The target was a Pseudomonadota endoribonuclease L-PSP with the sequence: MSIKRFNSNSRLSGAVTFGELVFLSGQVPGDSRDAAGQTAEVLAKIDGLLAEAGSDKDHLLSATIYLSDIGRDFAAMNEVWSQWLSPDMAPTRTTLQAQLARPEVLVEITVIATRR

The starting binder was a 118-residue nanobody (VHH): QVQLQESGGGLVQPGGSLRLSCAASGFTVIDYLMSWVRQAPGEGREWVSSISPRGTIAYYADSVKGRFTIARDNVKNTLYLLMDSLKSDDTAVYYCARFDTKTSKRSWGQGTQVTVSS

This is the structural model for those sequences.
Amino acid sequence: MSIKRFNSNSRLSGAVTFGELVFLSGQVPGDSRDAAGQTAEVLAKIDGLLAEAGSDKDHLLSATIYLSDIGRDFAAMNEVWSQWLSPDMAPTRTTLQAQLARPEVLVEITVIATRR
Amino acid sequence: QVQLQESGGGLVQPGGSLRLSCAASGFTVIDYLMSWVRQAPGEGREWVSSISPRGTIAYYADSVKGRFTIARDNVKNTLYLLMDSLKSDDTAVYYCARFDTKTSKRSWGQGTQVTVSS
């Protein structure tokens, strides 16, 4: 099995494949100001990276969701996440609070998937 | 060169309906996460709805779910927001926005005023 890297720079790759496994770096939003809008932006980035790696959201294995303020933002994030998923295709999921790279970033999501 | 032009706003009574349009030029709407965002007087911008790039997945804020519908016409390169069962709390300037997943930048239209008042 070989390692393939996608959307790389000097510090990270946006996606890495190893055999059938696909790993994404944590995706952060653009400049939307609320958790729901930020989640939509993050999921659009994830869709793009999964597609480049030969995968899609129906091949997710695991997701980790980081919120800067879980008490405030869990419901809004979860509403968008749930609308994004196909029926019966939910991955394993961990959601936790963490201090994120910049104060305006409310949501960060990383996923592991399989190739199609 | 990217341009977004909203239209279709106006004055409507509570319970009424409006259809907003956002004509896009300089890019193709199907390739981007397209959004409606609103701003009431004295408030920050509030996300309303988005439609996924290249797909048909639509997302809605809880405050508008079941009342608003986002749609895209790829032939006319136009984004729509169909608003039903309007309430006074929906009074705002509505902006169309394009999000570029590669640059993480948004582009905005000039906005269209929606006023819900009896």

The site comprised two helical stretches of the target and a neighbouring loop. Binder L33, F99 and T101 lay along the stretch bearing target A40, E41, A44 and K45, while binder I57, Y59 and K65 met the stretch from E79 to W84. The target loop from G30 to D34 was reached by CDR3 and by framework residue W47. Numbering is sequential along each chain and follows no antibody scheme.

All structures and binding outcomes were computed predictions, not measurements. Each mutant was made from, and compared with, the best design at that point, termed the parent.

## Mutant 1: Y59S

Y59S was predicted to be unfavorable for binding. In the parent, this CDR2 tyrosine rested against target V80, Q83 and W84, whereas serine only grazed the first two. The small side chain probably left a largely hydrophobic patch uncovered. The starting design remained the parent.

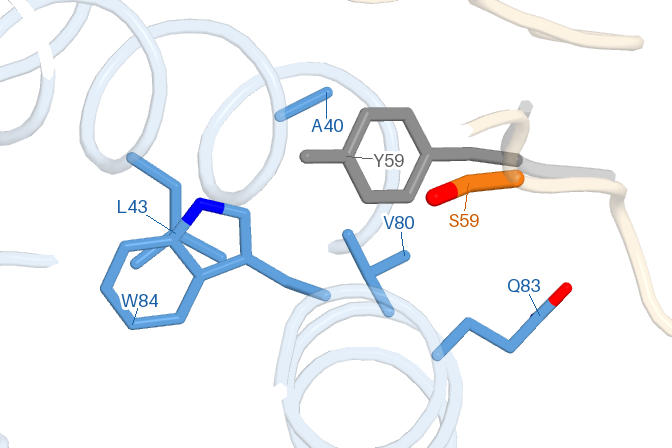
Y59S near target V80, Q83 and W84, with the old side chain in gray, the new one in orange and target residues in blue. Here and below, any dashes link polar atoms that lie close in one sampled model; the discussion ignores those that don't recur across predictions.

## Mutant 2: A58T

Predicted binding held about steady with A58T. Alanine and threonine at this CDR2 position both made only glancing contact with target Q83, so the added hydroxyl and methyl groups apparently had little to engage. The mutation was not retained.

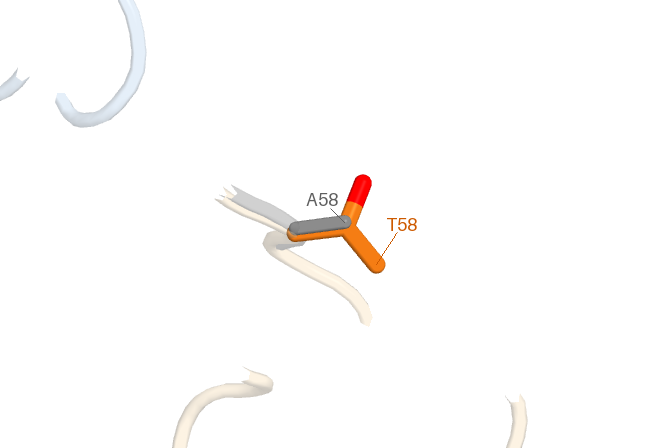
A58T, with no target residue close enough to be drawn.

## Mutant 3: R106S

In a word, the prediction for R106S was better. The CDR3 arginine had formed salt bridges with target D31 and E41 and lain against D31 and S32. Serine exchanged these for a backbone hydrogen bond to D31, and binder S104 gained a hydrogen bond to the backbone of target P29. The smaller residue may have let CDR3 settle against the target loop, outweighing the lost charge pairs. This mutant became the parent.

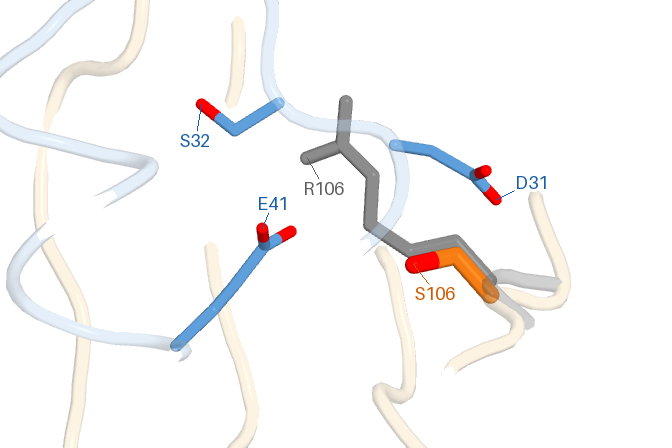
R106S beside target D31, S32 and E41.

## Mutant 4: T101F and S104H

With T101F and S104H installed, the nanobody was expected to be a far inferior binder. Binder T101 had contacted target A44 and K45, and S104 had hydrogen-bonded to target P29 and K45. The mutant could not be placed reliably on the target. Two rings may have been too bulky here, although their effects could not be separated, and neither was kept.

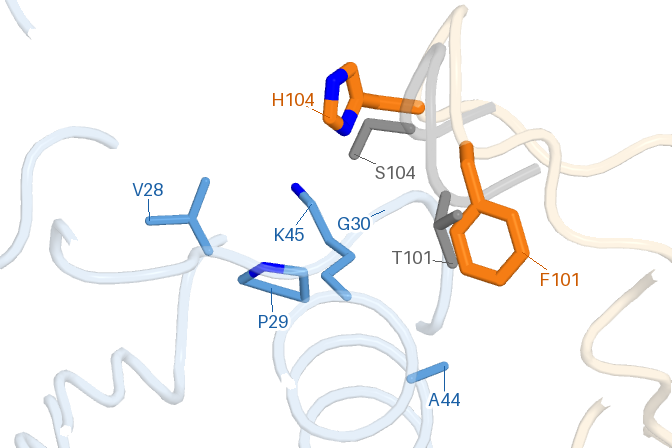
T101F and S104H laid onto the parent's pose, near target P29, G30, A44 and K45.

## Mutant 5: S52Q

Modelling against the target placed S52Q above the parent. The CDR2 serine had no consistent partner, but glutamine hydrogen-bonded to target D47. Its greater reach plausibly explained the gain, which came even though binder I57 and Y59 lost their packing against target W84. S52Q was carried forward with R106S.

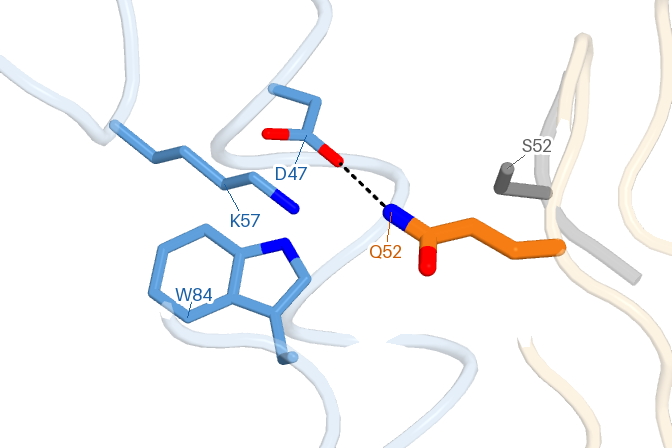
S52Q with target D47, K57 and W84.

## Mutant 6: S50I and A58H

Together, S50I and A58H were unfavorable for predicted binding. Isoleucine packed against target A40, which serine had only brushed, while histidine stayed at the margin of target Q83. Binder W47 and I57 gained contacts with target S32 and W84, but binder L33, W47 and Y59 lost those with E41, A36 and A40, respectively. The added bulk may have unsettled its neighbours, though neither mutation could be blamed alone. The parent was unchanged.

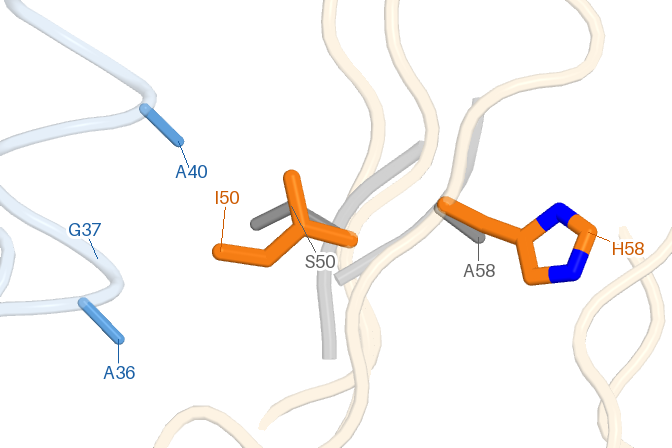
S50I and A58H with target A36, G37 and A40.

## Mutant 7: Q52R and P53A

Computed binding improved with Q52R and P53A. Arginine replaced the hydrogen bond to target D47 with a salt bridge and also lay against target K57. At binder position 53, neither the parent's proline nor the new alanine made a persistent contact. Binder I57 and Y59 regained target W84, and binder K65 packed against E79. Pairing a long cation with the aspartate was a plausible source of the gain, but removing proline may also have relaxed CDR2. Both mutations entered the parent.

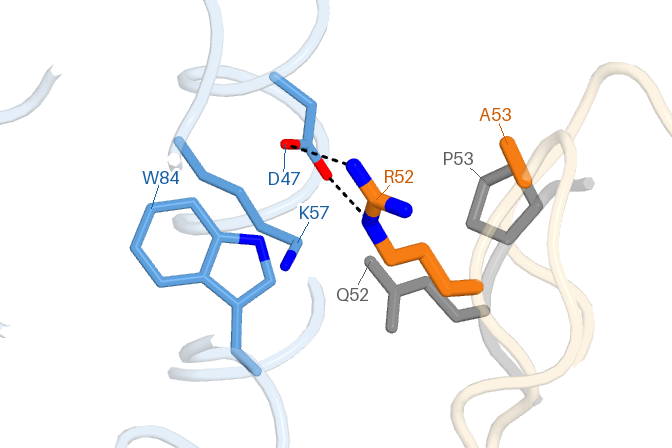
Q52R and P53A with target D47, K57 and W84.

## Mutant 8: K102H

The prediction for K102H was, in short, far worse. The CDR3 lysine had only skirted target N7 and E52, whereas histidine contacted target L12 in a different binding pose. Such slight original contacts did not explain so large a loss, although the positive charge may have helped to orient the binder. The lysine was kept.

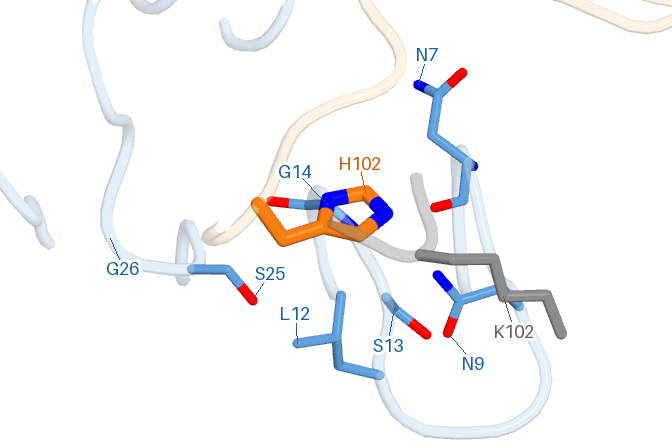
K102H with the parent laid onto the new pose, near target N7, N9 and L12.

## Mutant 9: S50R and S106L

Carrying S50R and S106L, the nanobody was predicted to be a much poorer binder. In the parent, S50 sat just within reach of target A40, and S106 made a backbone hydrogen bond to target D31. No reliable pose emerged for the mutant. Crowding at either position could have been responsible, and both mutations were discarded.

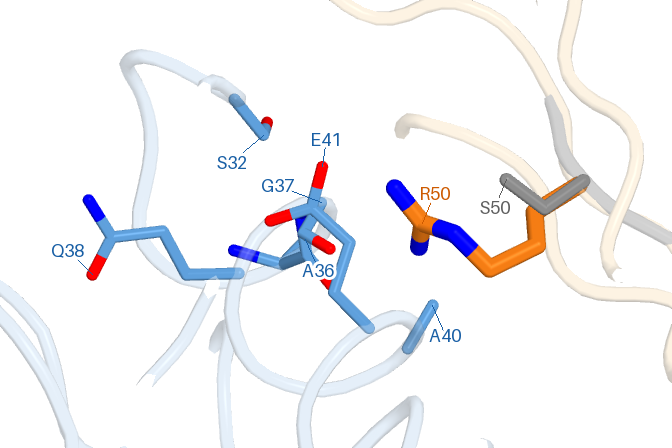
S50R laid onto the parent's pose, near target G37, A40 and E41.

## Mutant 10: S106T

The calculation put S106T roughly level with the parent. Threonine preserved the backbone hydrogen bond to target D31 and added further hydrogen bonding and packing with that residue. These extra contacts brought no evident benefit, suggesting that either small hydroxyl residue sufficed. Serine stayed in place.

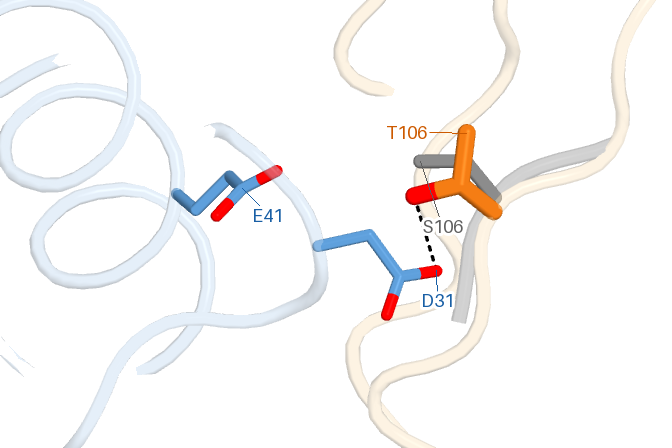
S106T beside target D31 and E41.

## Mutant 11: R52M

R52M was strongly unfavorable for modelled binding. Methionine lay against target L43 and A44, giving up the salt bridge to D47 and the contact with K57. Binder I57 and K65 also lost packing, and binder D62 came close to the like-charged target E79. Since A53 was unchanged, the result showed that arginine mattered in its own right, probably through a charge that a long nonpolar chain could not replace. R52 was retained.

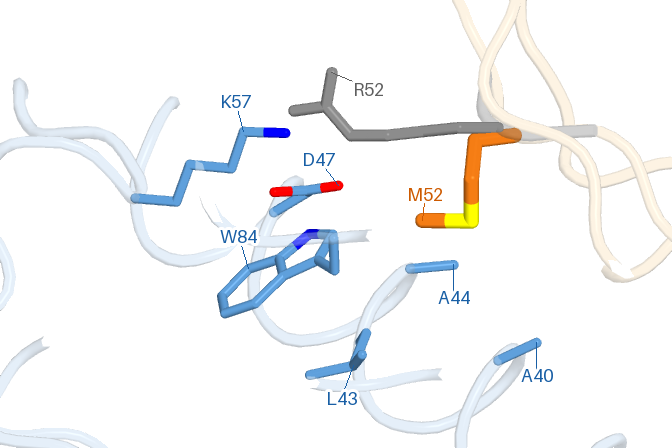
R52M among target L43, A44, D47 and K57.

## Mutant 12: A58T

Binding was predicted to hold when A58T was made in the current parent. Either residue again only grazed target Q83, and binder K65 lost its packing against target E79 at no apparent cost. Position 58 still appeared peripheral, and the parent stood.

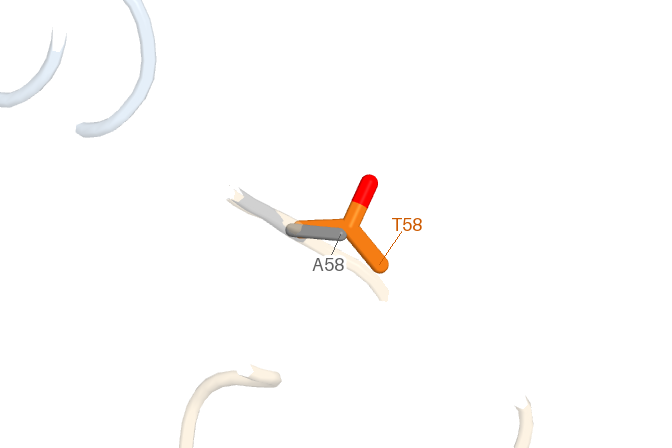
A58T, with no target residue near enough to appear.

## Mutant 13: K102L

Put briefly, K102L was computed to be far worse. Lysine had scarcely touched target N7 and E52, yet the leucine mutant had no dependable pose. The contacts again offered little explanation. Histidine and leucine both lacked lysine's full positive charge, consistent with a longer-range attraction to this acidic site. The mutation was dropped.

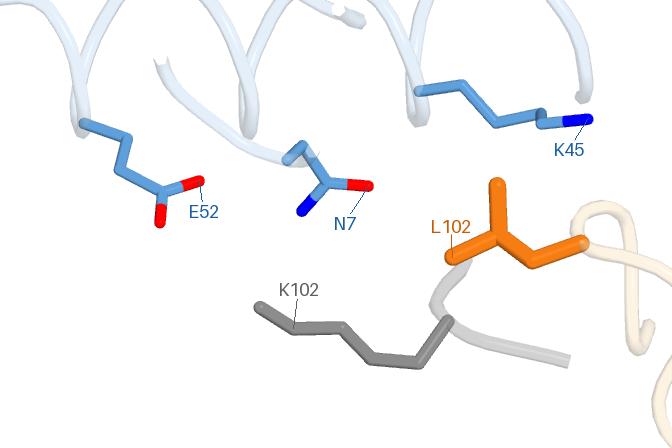
K102L laid onto the parent's pose, with target N7, K45 and E52.

## Mutant 14: S50M

With S50M in place, the design was expected to be a markedly inferior binder. Where serine had lightly touched target A40, methionine pressed against G37 and E41. Binder I57 gained contact with target Q83, but binder Y59 and K65 lost packing with W84 and E79. This single mutation suggested that bulk at position 50 disturbed the wider interface, in keeping with the double mutants containing isoleucine or arginine there. S50 was kept.

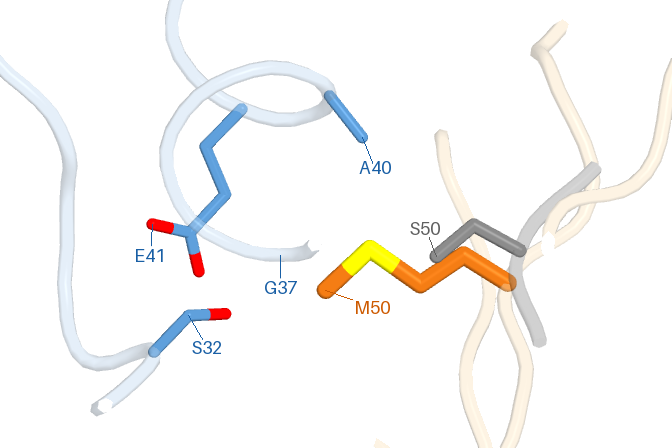
S50M with target S32, G37, A40 and E41.

## Mutant 15: Y59F and S104K

Modelling ranked the combination of Y59F and S104K far below the parent. Phenylalanine kept the contacts with target V80, Q83 and W84 but not A40, and binder I57 lost W84. Lysine forfeited serine's hydrogen bonds to target P29 and K45 and brought a positive charge next to K45. That change seemed the likelier cause, but neither mutation was tested alone. Neither was carried forward.

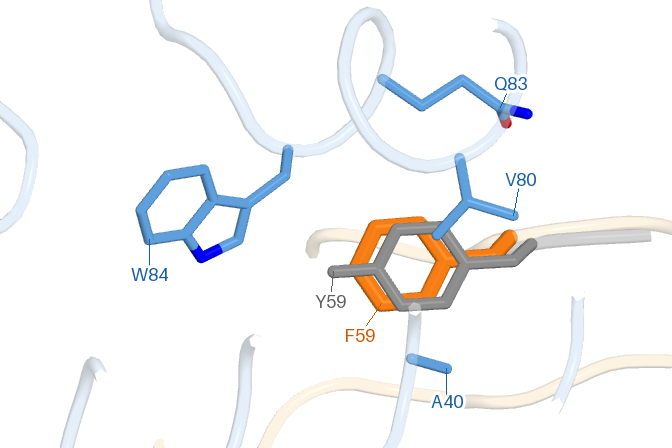
Y59F with target A40, V80, Q83 and W84.

## Mutant 16: L33N and T101Q

L33N with T101Q was predicted to be highly unfavorable. In CDR1, L33 had covered target A40, E41 and A44, while binder T101 had met A44 and K45. The mutant could not be positioned with confidence. Polar amides may have been poorly suited to the alanine methyl groups of this helix, though their separate contributions were unknown. The parent was retained.

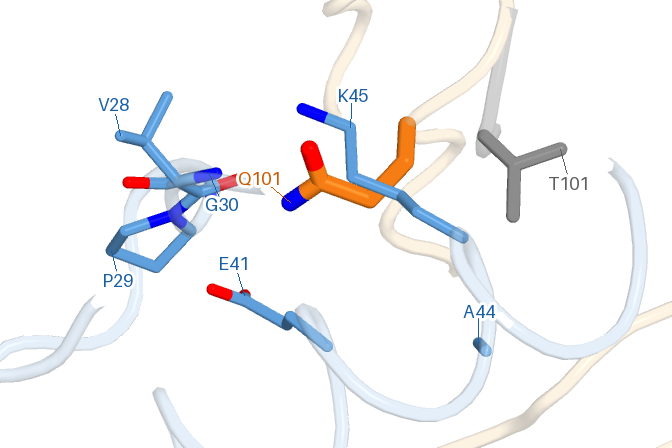
T101Q laid onto the parent's pose, near target E41, A44 and K45.

## Mutant 17: S104Y

Predicted binding worsened sharply with S104Y. Tyrosine leaned on target K45 but made neither of serine's hydrogen bonds, to K45 and the P29 backbone. The pose shifted, and binder K65 lost packing against target E79. Together with the histidine and lysine double mutants, this suggested that position 104 needed a small hydrogen-bonding residue. Serine remained.

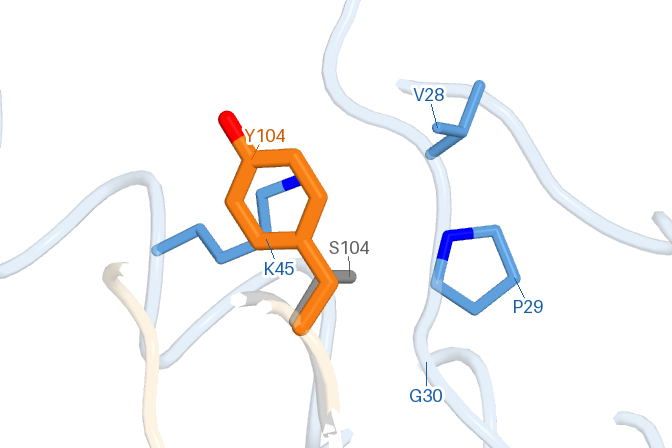
S104Y beside target V28, P29, G30 and K45.

## Mutant 18: Y59M and F99H

The computed verdict on Y59M with F99H was, in a word, worse. Methionine kept target Q83 and W84 but lost A40 and V80. Histidine contacted and hydrogen-bonded to target E41 but gave up phenylalanine's packing against G30 and K45. Among other changes, binder S104 lost its bond to target P29, and binder R45 approached the like-charged target R33. Reduced coverage at either mutated position may have outweighed the new contacts, and the pair was not adopted.

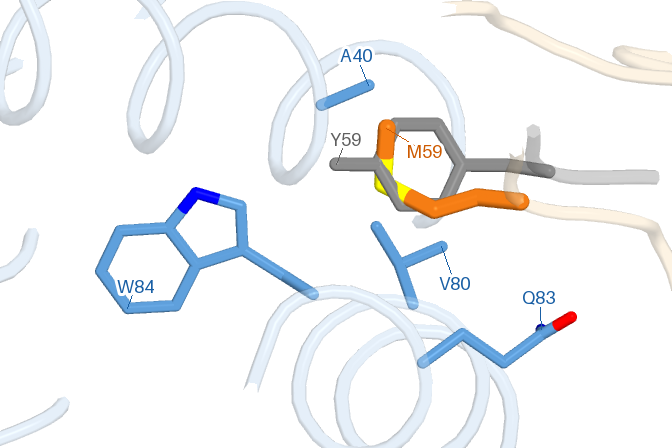
Y59M with target A40, V80, Q83 and W84.

## The final design and the preferences of the site

The best design overall was mutant 7, which differed from the start by S52R, P53A and R106S. It was predicted to bind far better than the starting nanobody, and its interface was modelled with confidence.

Its sequence was: QVQLQESGGGLVQPGGSLRLSCAASGFTVIDYLMSWVRQAPGEGREWVSSIRARGTIAYYADSVKGRFTIARDNVKNTLYLLMDSLKSDDTAVYYCARFDTKTSKSSWGQGTQVTVSS

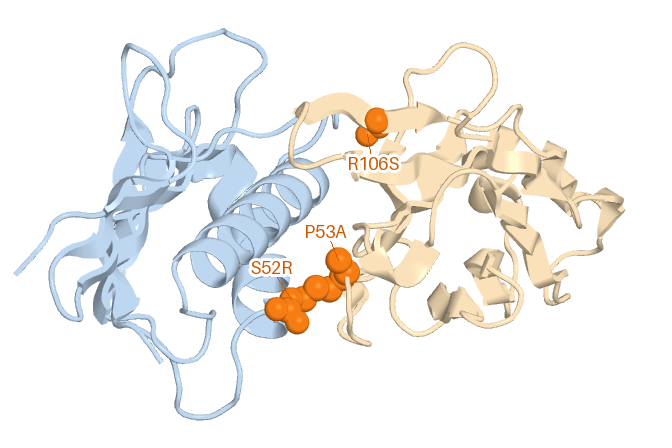
The final complex, with the target in pale blue, the binder in pale orange and the side chains that differ from the start as orange spheres.

The predictions favored a binder that covered the target helices with largely nonpolar surfaces. Binder L33, F99 and T101 lay over target A40, E41, A44 and K45, with binder W47 on A36 and G37 and making a backbone hydrogen bond to D34. A large aromatic residue at binder position 59 spanned target A40, V80, Q83 and W84, supported by binder I57. Around this core, the favored design placed long cations opposite target acids, R52 at D47 and K65 at E79, and it kept K102 despite that residue's sparse contacts. Against the target loop, the predictions preferred small hydroxyl residues in CDR3: serine at 104, and serine or threonine at 106.

They disfavored bulk at binder positions 50 and 104, replacement of R52 or K102 by uncharged residues, and truncation of Y59. Amides at 33 and 101 also fared poorly, at least in combination. Additional contacts were no guarantee of better predicted binding, since at position 106 a serine was preferred to an arginine that formed salt bridges.